# Minibinder design against a bacterial pyridoxamine 5'-phosphate oxidase N-terminal domain-containing protein

This site posed a problem of mixed chemistry. The target offered nonpolar surface on its strands (M38, P39, W41, F55) and around a helix and its adjoining loop (V115, V123, L127), but charged and polar residues such as K60, D118, Q119, N126 and R134 bordered those patches. A binder had to cover the greasy parts without stranding polar groups away from water.

Target sequence: MSRRDKIRLTEEEITEFLRSSKTMICVSNGRNGHPHPMPMWFAVDDDNTVYMTTFRKSQKINNLRSDPRVSLLVETGEIYQELKSFLFYTEAEIIDDIDTTVDVMFRISLHRGEVTPDQEKAVKENLQRTAGKRVVMKFPPGKVVSWDHSKLGGVY

Starting design, an 88-residue minibinder: GEDKEYTTTVPFGEDEEFNLFFPKASDDGKSTDVVMVTVTVKEEEDGTYKATAEASGDATVTAEADTEARKVTVTVKGQLKDVDLTSR

Backbone model:
């Protein structure tokens, strides 16, 4: 078993990591040939499909319409022994539907711990006011690379 | 009652709009209502970012963008429940 295999996250560990993380870096292909990394709030399904919303007219949406490929990253840790990352290669599906947008915006607020399920009606009523200029970015499962240096047991 | 004041920071990379939610205070503590704060961050012609904020209900809100740090600071004051807004 390689060192890379030893420190890989299990499916359960990936699920726990995504659910405990609030920010994901979304990297799209920029118009000047440079990667376009943006910190994003997100929601995640049971099958690890990731959802985000953003302005229809944003640079990231322009990039995705030209090339839907993305790299998505969640990471933690300030020292080598604590480094933990989930890196995800996929293609974005853009969904322009107000009901879907409101639902995803609510699920992001739940994921962030801002609201509870019993507040769904109130939150969605408020979200109707701002959802019309936003679209959903759906990121279905793709290639995953992960590592958790705490699995090294303090050995480099 | 006594108004509560919360301050939080939110990272951004480009023009963005995002919503923050704060539970409303209520006499019986059982309300499921919220105040939504909508924050808009926009790049100006000189390359600096400016932020504005609006509340869905009776709350005082301010937002200030830091172009170099790529963070916006949002302050909300109103009839809100005590909450511990933890960020990651």
């Amino acid at each position: 078993m390689s060192r890379r295999d030893k420190i890989r996250l299990t499916e359960e560990e990936i699920t726990e990591f995504l659910r405990s993380s609030k920010t994901m870096i979304c990297v799209s292909n920029g118009r000047n040939g440079h990667p376009h990394p943006m910190p994003m709030w997100f929601a995640v399904d049971d099958d690890n499909t990731v959802y985000m919303t953003t302005f229809r007219k944003s640079q990231k949406i322009n990039n995705l319409r030209s090339d839907p490929r993305v790299s998505l990253l969640v990471e933690t840790g300030e020292i080598y022994q604590e480094l933990k990352s989930f890196l995800f290669y996929t293609e974005a599906e853009i969904i322009d539907d107000i009901d879907t947008t409101v639902d995803v915006m609510f699920r992001i607020s739940l994921h962030r711990g801002e609201v509870t399920p019993d507040q769904e009606k109130a939150v969605k009523e408020n979200l109707q006011r701002t959802a019309g200029k936003r679209v959903v970015m759906k990121f279905p499962p793709g290639k995953v690379v992960s590592w958790d240096h705490s699995k090294l047991g303090g050995v480099y | 009652g006594e108004d509560k004041e919360y301050t939080t920071t939110v990272p951004f990379g480009e023009d963005e709009e995002f919503n923050l939610f704060f539970p409303k205070a209520s006499d019986d503590g059982k309300s499921t209502d919220v105040v939504m704060v909508t924050v808009t961050v926009k790049e100006e012609e000189d390359g600096t970012y400016k932020a504005t904020a609006e509340a869905s209900g009776d709350a005082t809100v301010t937002a200030e963008a830091d172009t170099e740090a790529r963070k916006v600071t949002v302050t909300v004051k109103g009839q809100l429940k005590d909450v511990d807004l933890t960020s990651r």

All structures here were computed, and every reported effect on binding came from a calculated interface score rather than an experiment. Each trial applied its edits to the best design so far, called the template, and was compared with it.

## Strand 2 and nearby loops

Trial 1, N19D/F21I/S87R, scored below the template. On the binder's strand 2, F21 had lain against target S109, V115, V123 and L127. Isoleucine kept V115, V123 and the backbone hydrogen bond to target E114, but reached neither S109 nor L127. Binder D19 retained the asparagine's hydrogen bond to target T130 while also leaving L127, and R87, near the C-terminus, found no lasting partner. Poorer coverage of the nonpolar patch was a plausible cause, though the edits were not tested separately.

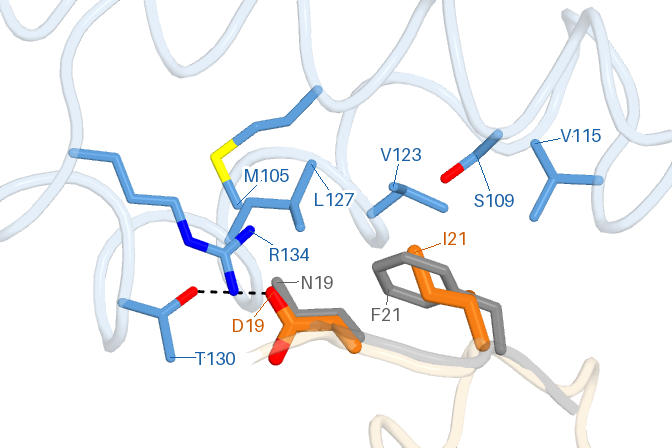
F21I and N19D near target S109, V115, V123, L127 and T130, with old side chains in gray, new ones in orange and target residues in blue. These views use one predicted model apiece and draw its polar contacts as dashes; only those that persist from model to model count as bonds in the text.

In trial 2, E14Y/F18Y left predicted binding essentially unchanged, and the template was kept. Binder E14, in the loop before strand 2, had formed a salt bridge with target K60 and hydrogen bonds to H36 and the backbone of Q59 and K60. Tyrosine gave these up and only rested on target M38. On strand 2, Y18 met target W41 as the phenylalanine had, and binder R88 picked up a contact with target E114. The glutamate's polar network therefore seemed replaceable in this combination, perhaps because aromatic packing compensated.

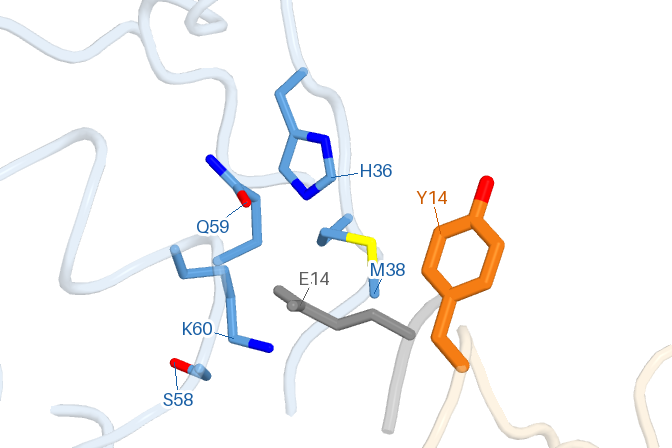
E14Y beside target H36, M38, S58, Q59 and K60.

Trial 3 introduced G13L/E16M/T32H and was predicted to diminish binding. Two of the new loop residues added contacts: binder L13 settled on target M38 and P39, which glycine had only grazed, and H32 gained a hydrogen bond to target D118. M16, on strand 2, stayed as peripheral as the glutamate. Elsewhere, binder E17 gained a salt bridge to target R134, but V10 and L20 both came off target W41 and E14 lost its bond to the Q59 backbone. Uncovering the tryptophan may have outweighed the local gains.

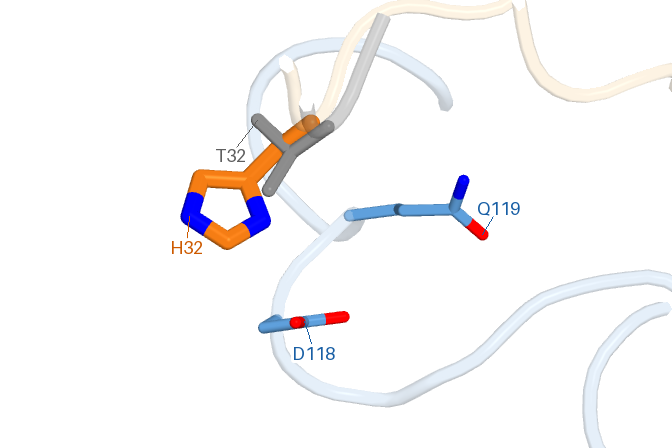
T32H next to target D118 and Q119.

E14L/E17F, in trial 4, ranked far lower than the template and produced no reliable binding pose. Along with the polar network of binder E14, it removed the carboxylate of E17, a strand 2 residue that had paired with target K133, leaned on F55 and bonded through its backbone to R134. Replacing two acids with hydrophobic groups probably suited this basic region poorly. Since position 14 had accepted tyrosine, some suspicion fell on E17F or on the combined loss of charge.

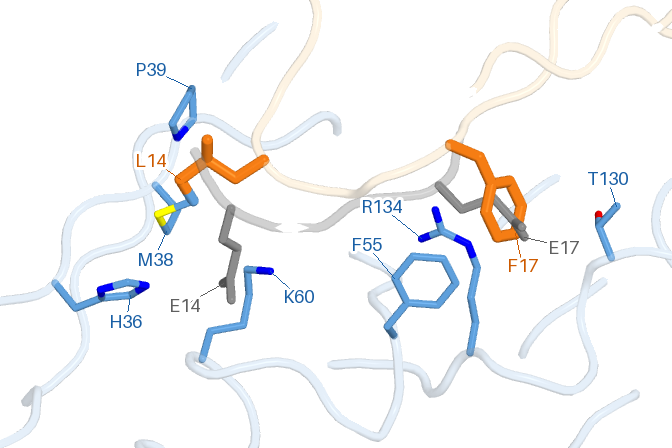
E14L and E17F among target H36, M38, F55, K60 and R134.

## The W41 patch and the helical face

A large drop in affinity was expected for V10Y/V34Q in trial 5, and the binder could not be placed with confidence. V10, on the binder's strand 1, had sat against target W41, while V34, in the loop before strand 3, had touched target Q119, A122 and V123. Both compact valines became longer, more polar residues. Crowding at either spot was conceivable, but no new contacts were available to show it.

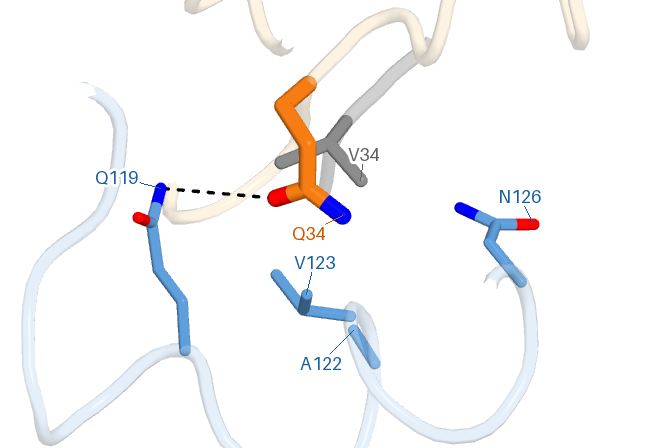
V34Q near target Q119, A122, V123 and N126.

Trial 6, E17K/L20N/R88K, also scored far below the template, with no dependable pose. Binder E17K put a positive charge where an acid had paired with target K133. L20N placed an amide at a strand 2 position that had covered target W41, and R88K shortened the terminal side chain that had touched target K22. Charge repulsion and lost hydrophobic contact looked likelier causes than the conservative terminal edit.

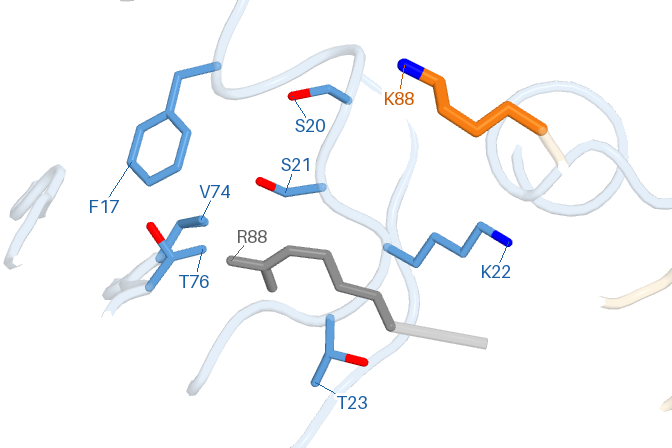
R88K near target S20, S21, K22 and T23, with the variant laid onto the earlier design's pose.

With F21M/M36D/S56D, trial 7 was predicted to diminish binding sharply and left the pose uncertain. Binder F21 traded its ring for a flexible chain. M36 on strand 3, which had lain along target N126 and L127, became a short acid, as did loop residue S56, a hydrogen-bond partner of N126. All three faced the same target helix, where a carboxylate beside L127 would presumably have been costly to strip of water.

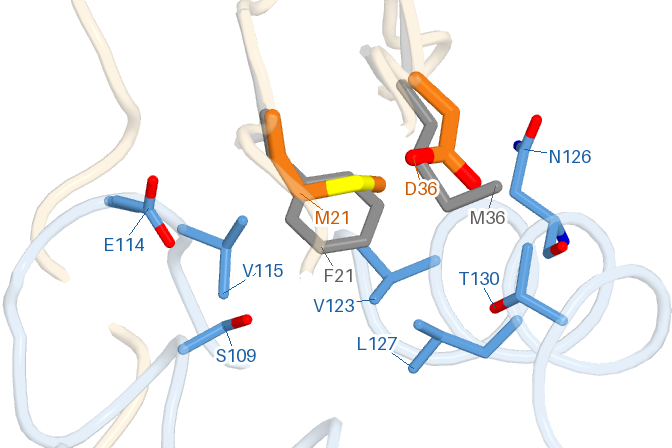
F21M and M36D near target V115, V123, N126 and L127, with the variant laid onto the earlier design's pose.

The chemically milder D33E/M36L of trial 8 ranked far lower as well, again without a trustworthy pose. Binder loop residue D33 had only skimmed target Q119 and A122, and glutamate kept its charge. Leucine kept position 36 hydrophobic but was branched and shorter. Together with trial 7, this hinted that methionine's reach and flexibility suited target N126 and L127, although neither trial changed it alone.

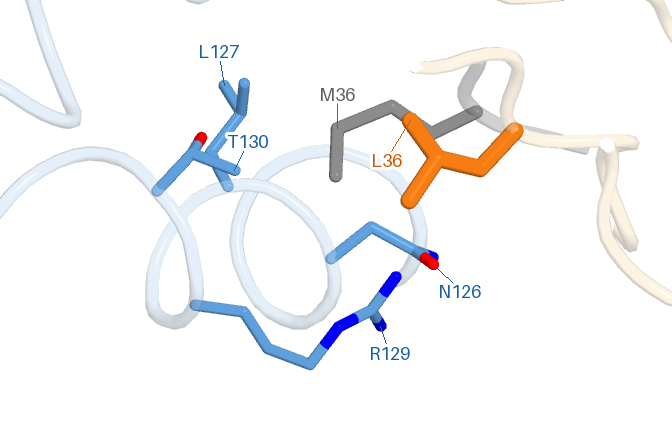
M36L beside target N126, L127, R129 and T130.

Trial 9 combined E14A/F21L, which was expected to reduce affinity. Binder A14 made no steady contact, offering neither the glutamate's bonds nor the tyrosine's packing. L21 held only target V115 and lost the backbone bond to E114, while binder V34 slipped off target Q119 and A122. As with isoleucine, an aliphatic side chain covered less of this patch than phenylalanine had.

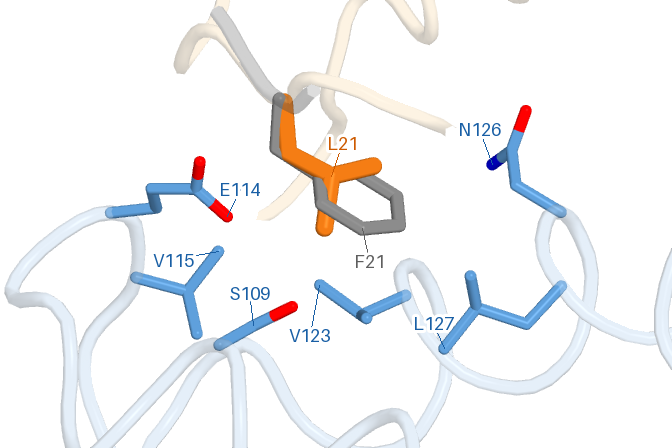
F21L among target S109, E114, V115, V123 and L127.

## Strand 1 and the flanking loops

P11L/S26D, in trial 10, scored above the template and replaced it. On strand 1, binder P11 had rested on target P39, yet the leucine made no steady contact in this model. Loop position 26 stayed clear of the target before and after, and the only gain was binder E16 against target F55. The contacts did little to explain the result, though replacing proline may have relaxed the strand.

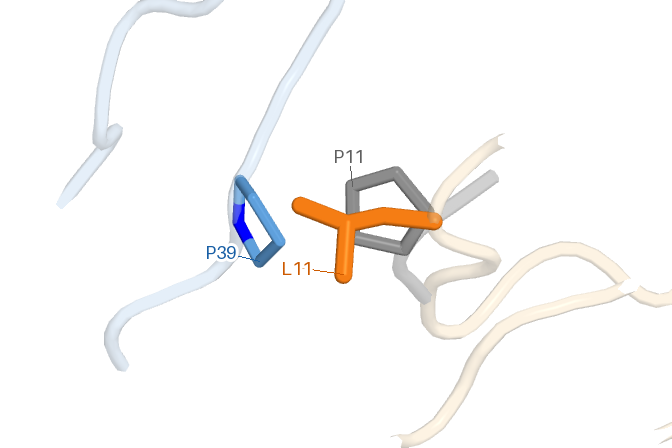
P11L beside target P39.

In trial 11, D33I/V34L was predicted to diminish binding greatly, so it was discarded. Binder I33 merely brushed target Q119. L34 lost the valine's hold on target Q119, A122 and V123, and binder N19 came away from target L127. Leucine and glutamine had now both featured in large losses at position 34, suggesting that the loop preferred a small, beta-branched residue, although each had come with another edit.

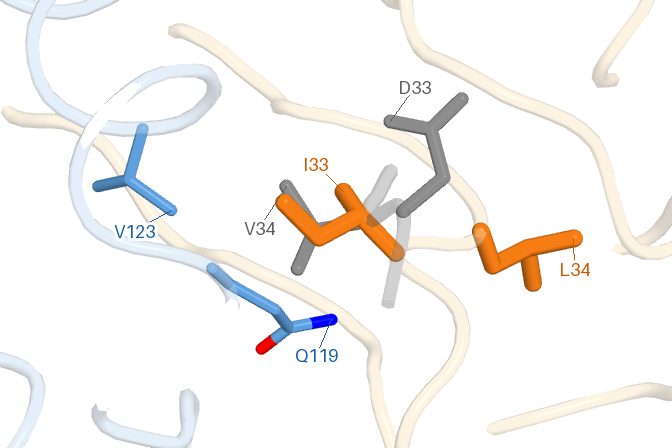
V34L and D33I near target Q119 and V123, with the old binder laid onto the new pose.

Trial 12, V10I/V72A, was expected to enhance affinity and became the template. Binder I10 stayed on target W41 with a slightly larger hydrophobic side chain, a far smaller change in shape than the tyrosine of trial 5. Position 72, on strand 6, had no steady target contact in either form. Binder E16 took over from D15 in hydrogen bonding to target T54 and added a salt bridge to K60, while D15 also released the F55 backbone. Either this rearrangement or a snugger fit on W41 could have contributed.

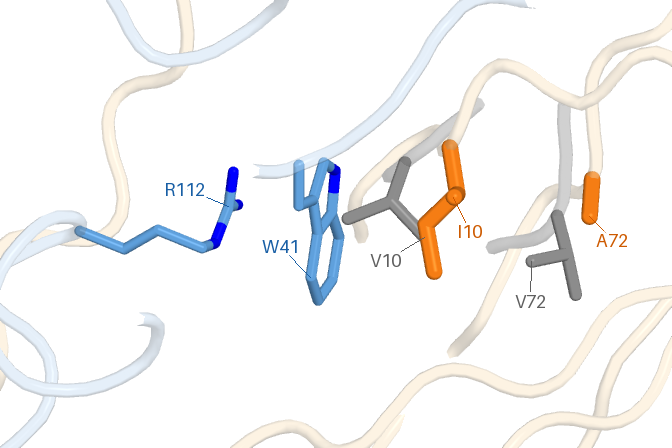
V10I and V72A, shown with target W41 and R112.

F12D/P23I ranked far lower in trial 13 and was not kept. Both binder loop residues had been at the margins, F12 by target P39 and P23 by Q119. I23 now pressed on Q119 and D12 grazed target M38, but the whole pose shifted. Despite some new contacts, binder I10 left target W41 and E14 lost H36 and M38. The original ring and proline may have helped hold their loops in shape.

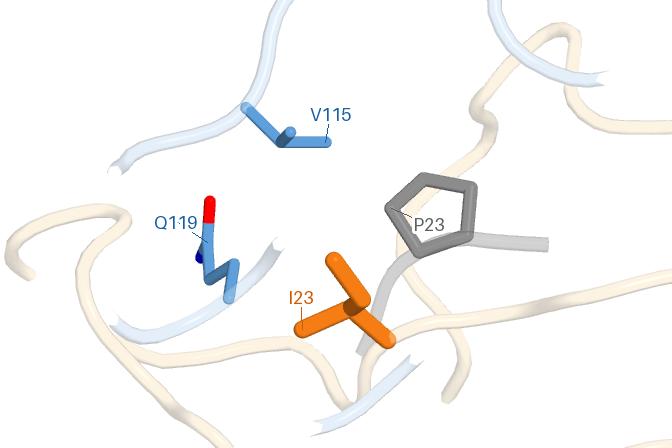
P23I near target V115 and Q119.

## The C-terminus and the polar rim

Trial 14 made K24P/E68A/R88H, was predicted to boost binding and was carried forward. Binder loop positions 24 and 68 had no steady target contact before or after. R88 had by then been bonding to the backbone of target S20 and leaning on S21, whereas histidine only skirted K22 and T23. The gains appeared in the loop after position 24: binder D27 hydrogen bonded to target Q119, the G29 backbone bonded to T116, and K30 lay against D118. In exchange, binder T32 left target D118 and V34 left A122 and V123. Proline may have steered this loop, but its effect was not isolated.

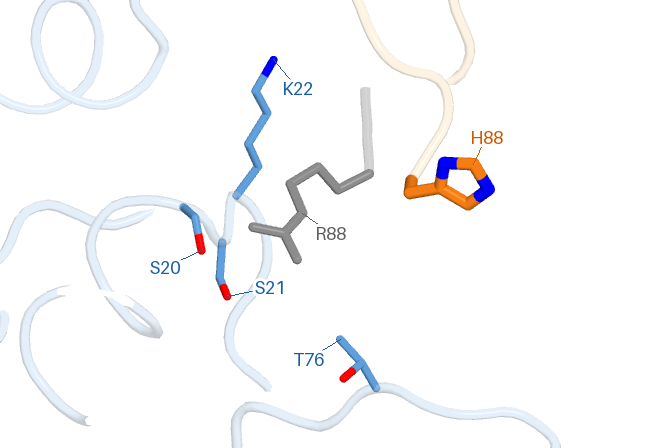
R88H near target S20, S21, K22 and T76.

E14F/E16A/N19D, in trial 15, scored far below the template. Binder F14 lay on target H36 and M38 without the glutamate's polar bonds, and A16 gave up the hydrogen bond to T54 and the salt bridges to K60 and R134. D19 kept target L127 and gained bonds to T130 and R134, but the new contacts of binder D27, G29 and K30 disappeared. An aromatic residue had been tolerated at position 14 while E16 remained, so removing both acids near target K60 was a plausible cause.

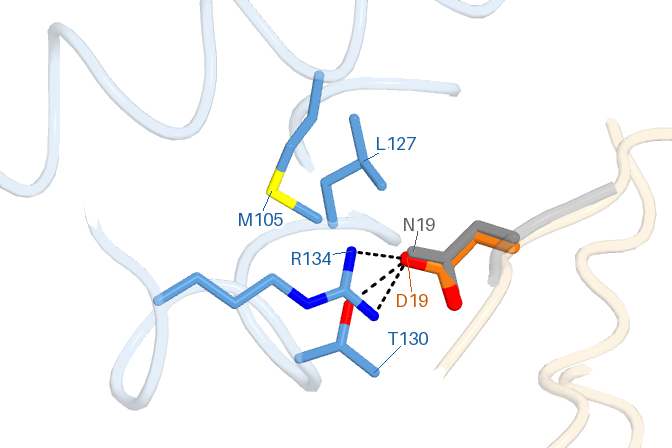
N19D among target M105, L127, T130 and R134.

## The assembled interface

The best design came from trial 14 and carried V10I/P11L/K24P/S26D/E68A/V72A/R88H. It ranked far higher than the starting design, with a confidently modelled interface in which binder L11 did rest on target P39.

Final sequence: GEDKEYTTTILFGEDEEFNLFFPPADDDGKSTDVVMVTVTVKEEEDGTYKATAEASGDATVTAEADTAARKATVTVKGQLKDVDLTSH

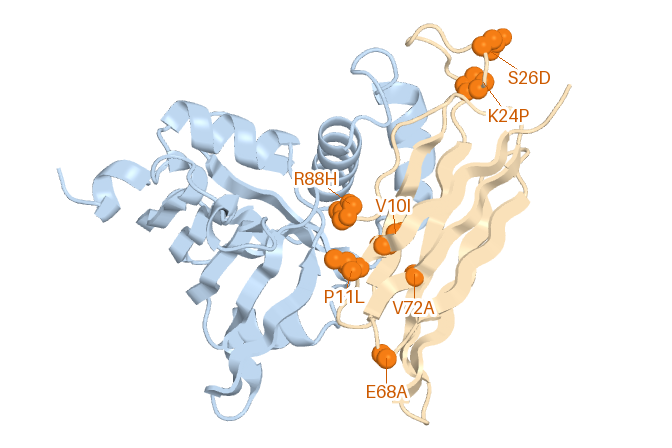
The final complex, with the target in pale blue, the binder in pale orange and side chains that differ from the start as orange spheres.

## What the target wants from a binder

The predictions favored hydrophobic cover of target W41 by binder positions 10, 18 and 20, with isoleucine or valine at 10, an aromatic ring at 18 and leucine at 20. On the helical face, they favored binder F21 across target S109, V115, V123 and L127, a compact valine at 34, and methionine at 36 against target N126 and L127. Around target K60, K133 and R134, they favored acids at binder positions 14, 16 and 17, although one variant tolerated tyrosine at 14. The best design also met target T116, D118 and Q119 with a polar loop spanning binder residues 27 to 31.

Changes to avoid, by these predictions, included removing several acids at once, reversing the charge at binder position 17, replacing the ring at 21, enlarging 34, shortening 36, and altering F12 and P23 together. Because edits always came in groups, these preferences remained inferences. The gains came from variants that kept the central side chains and changed strand 1 together with, or relied on, positions at or beyond the edge of the interface.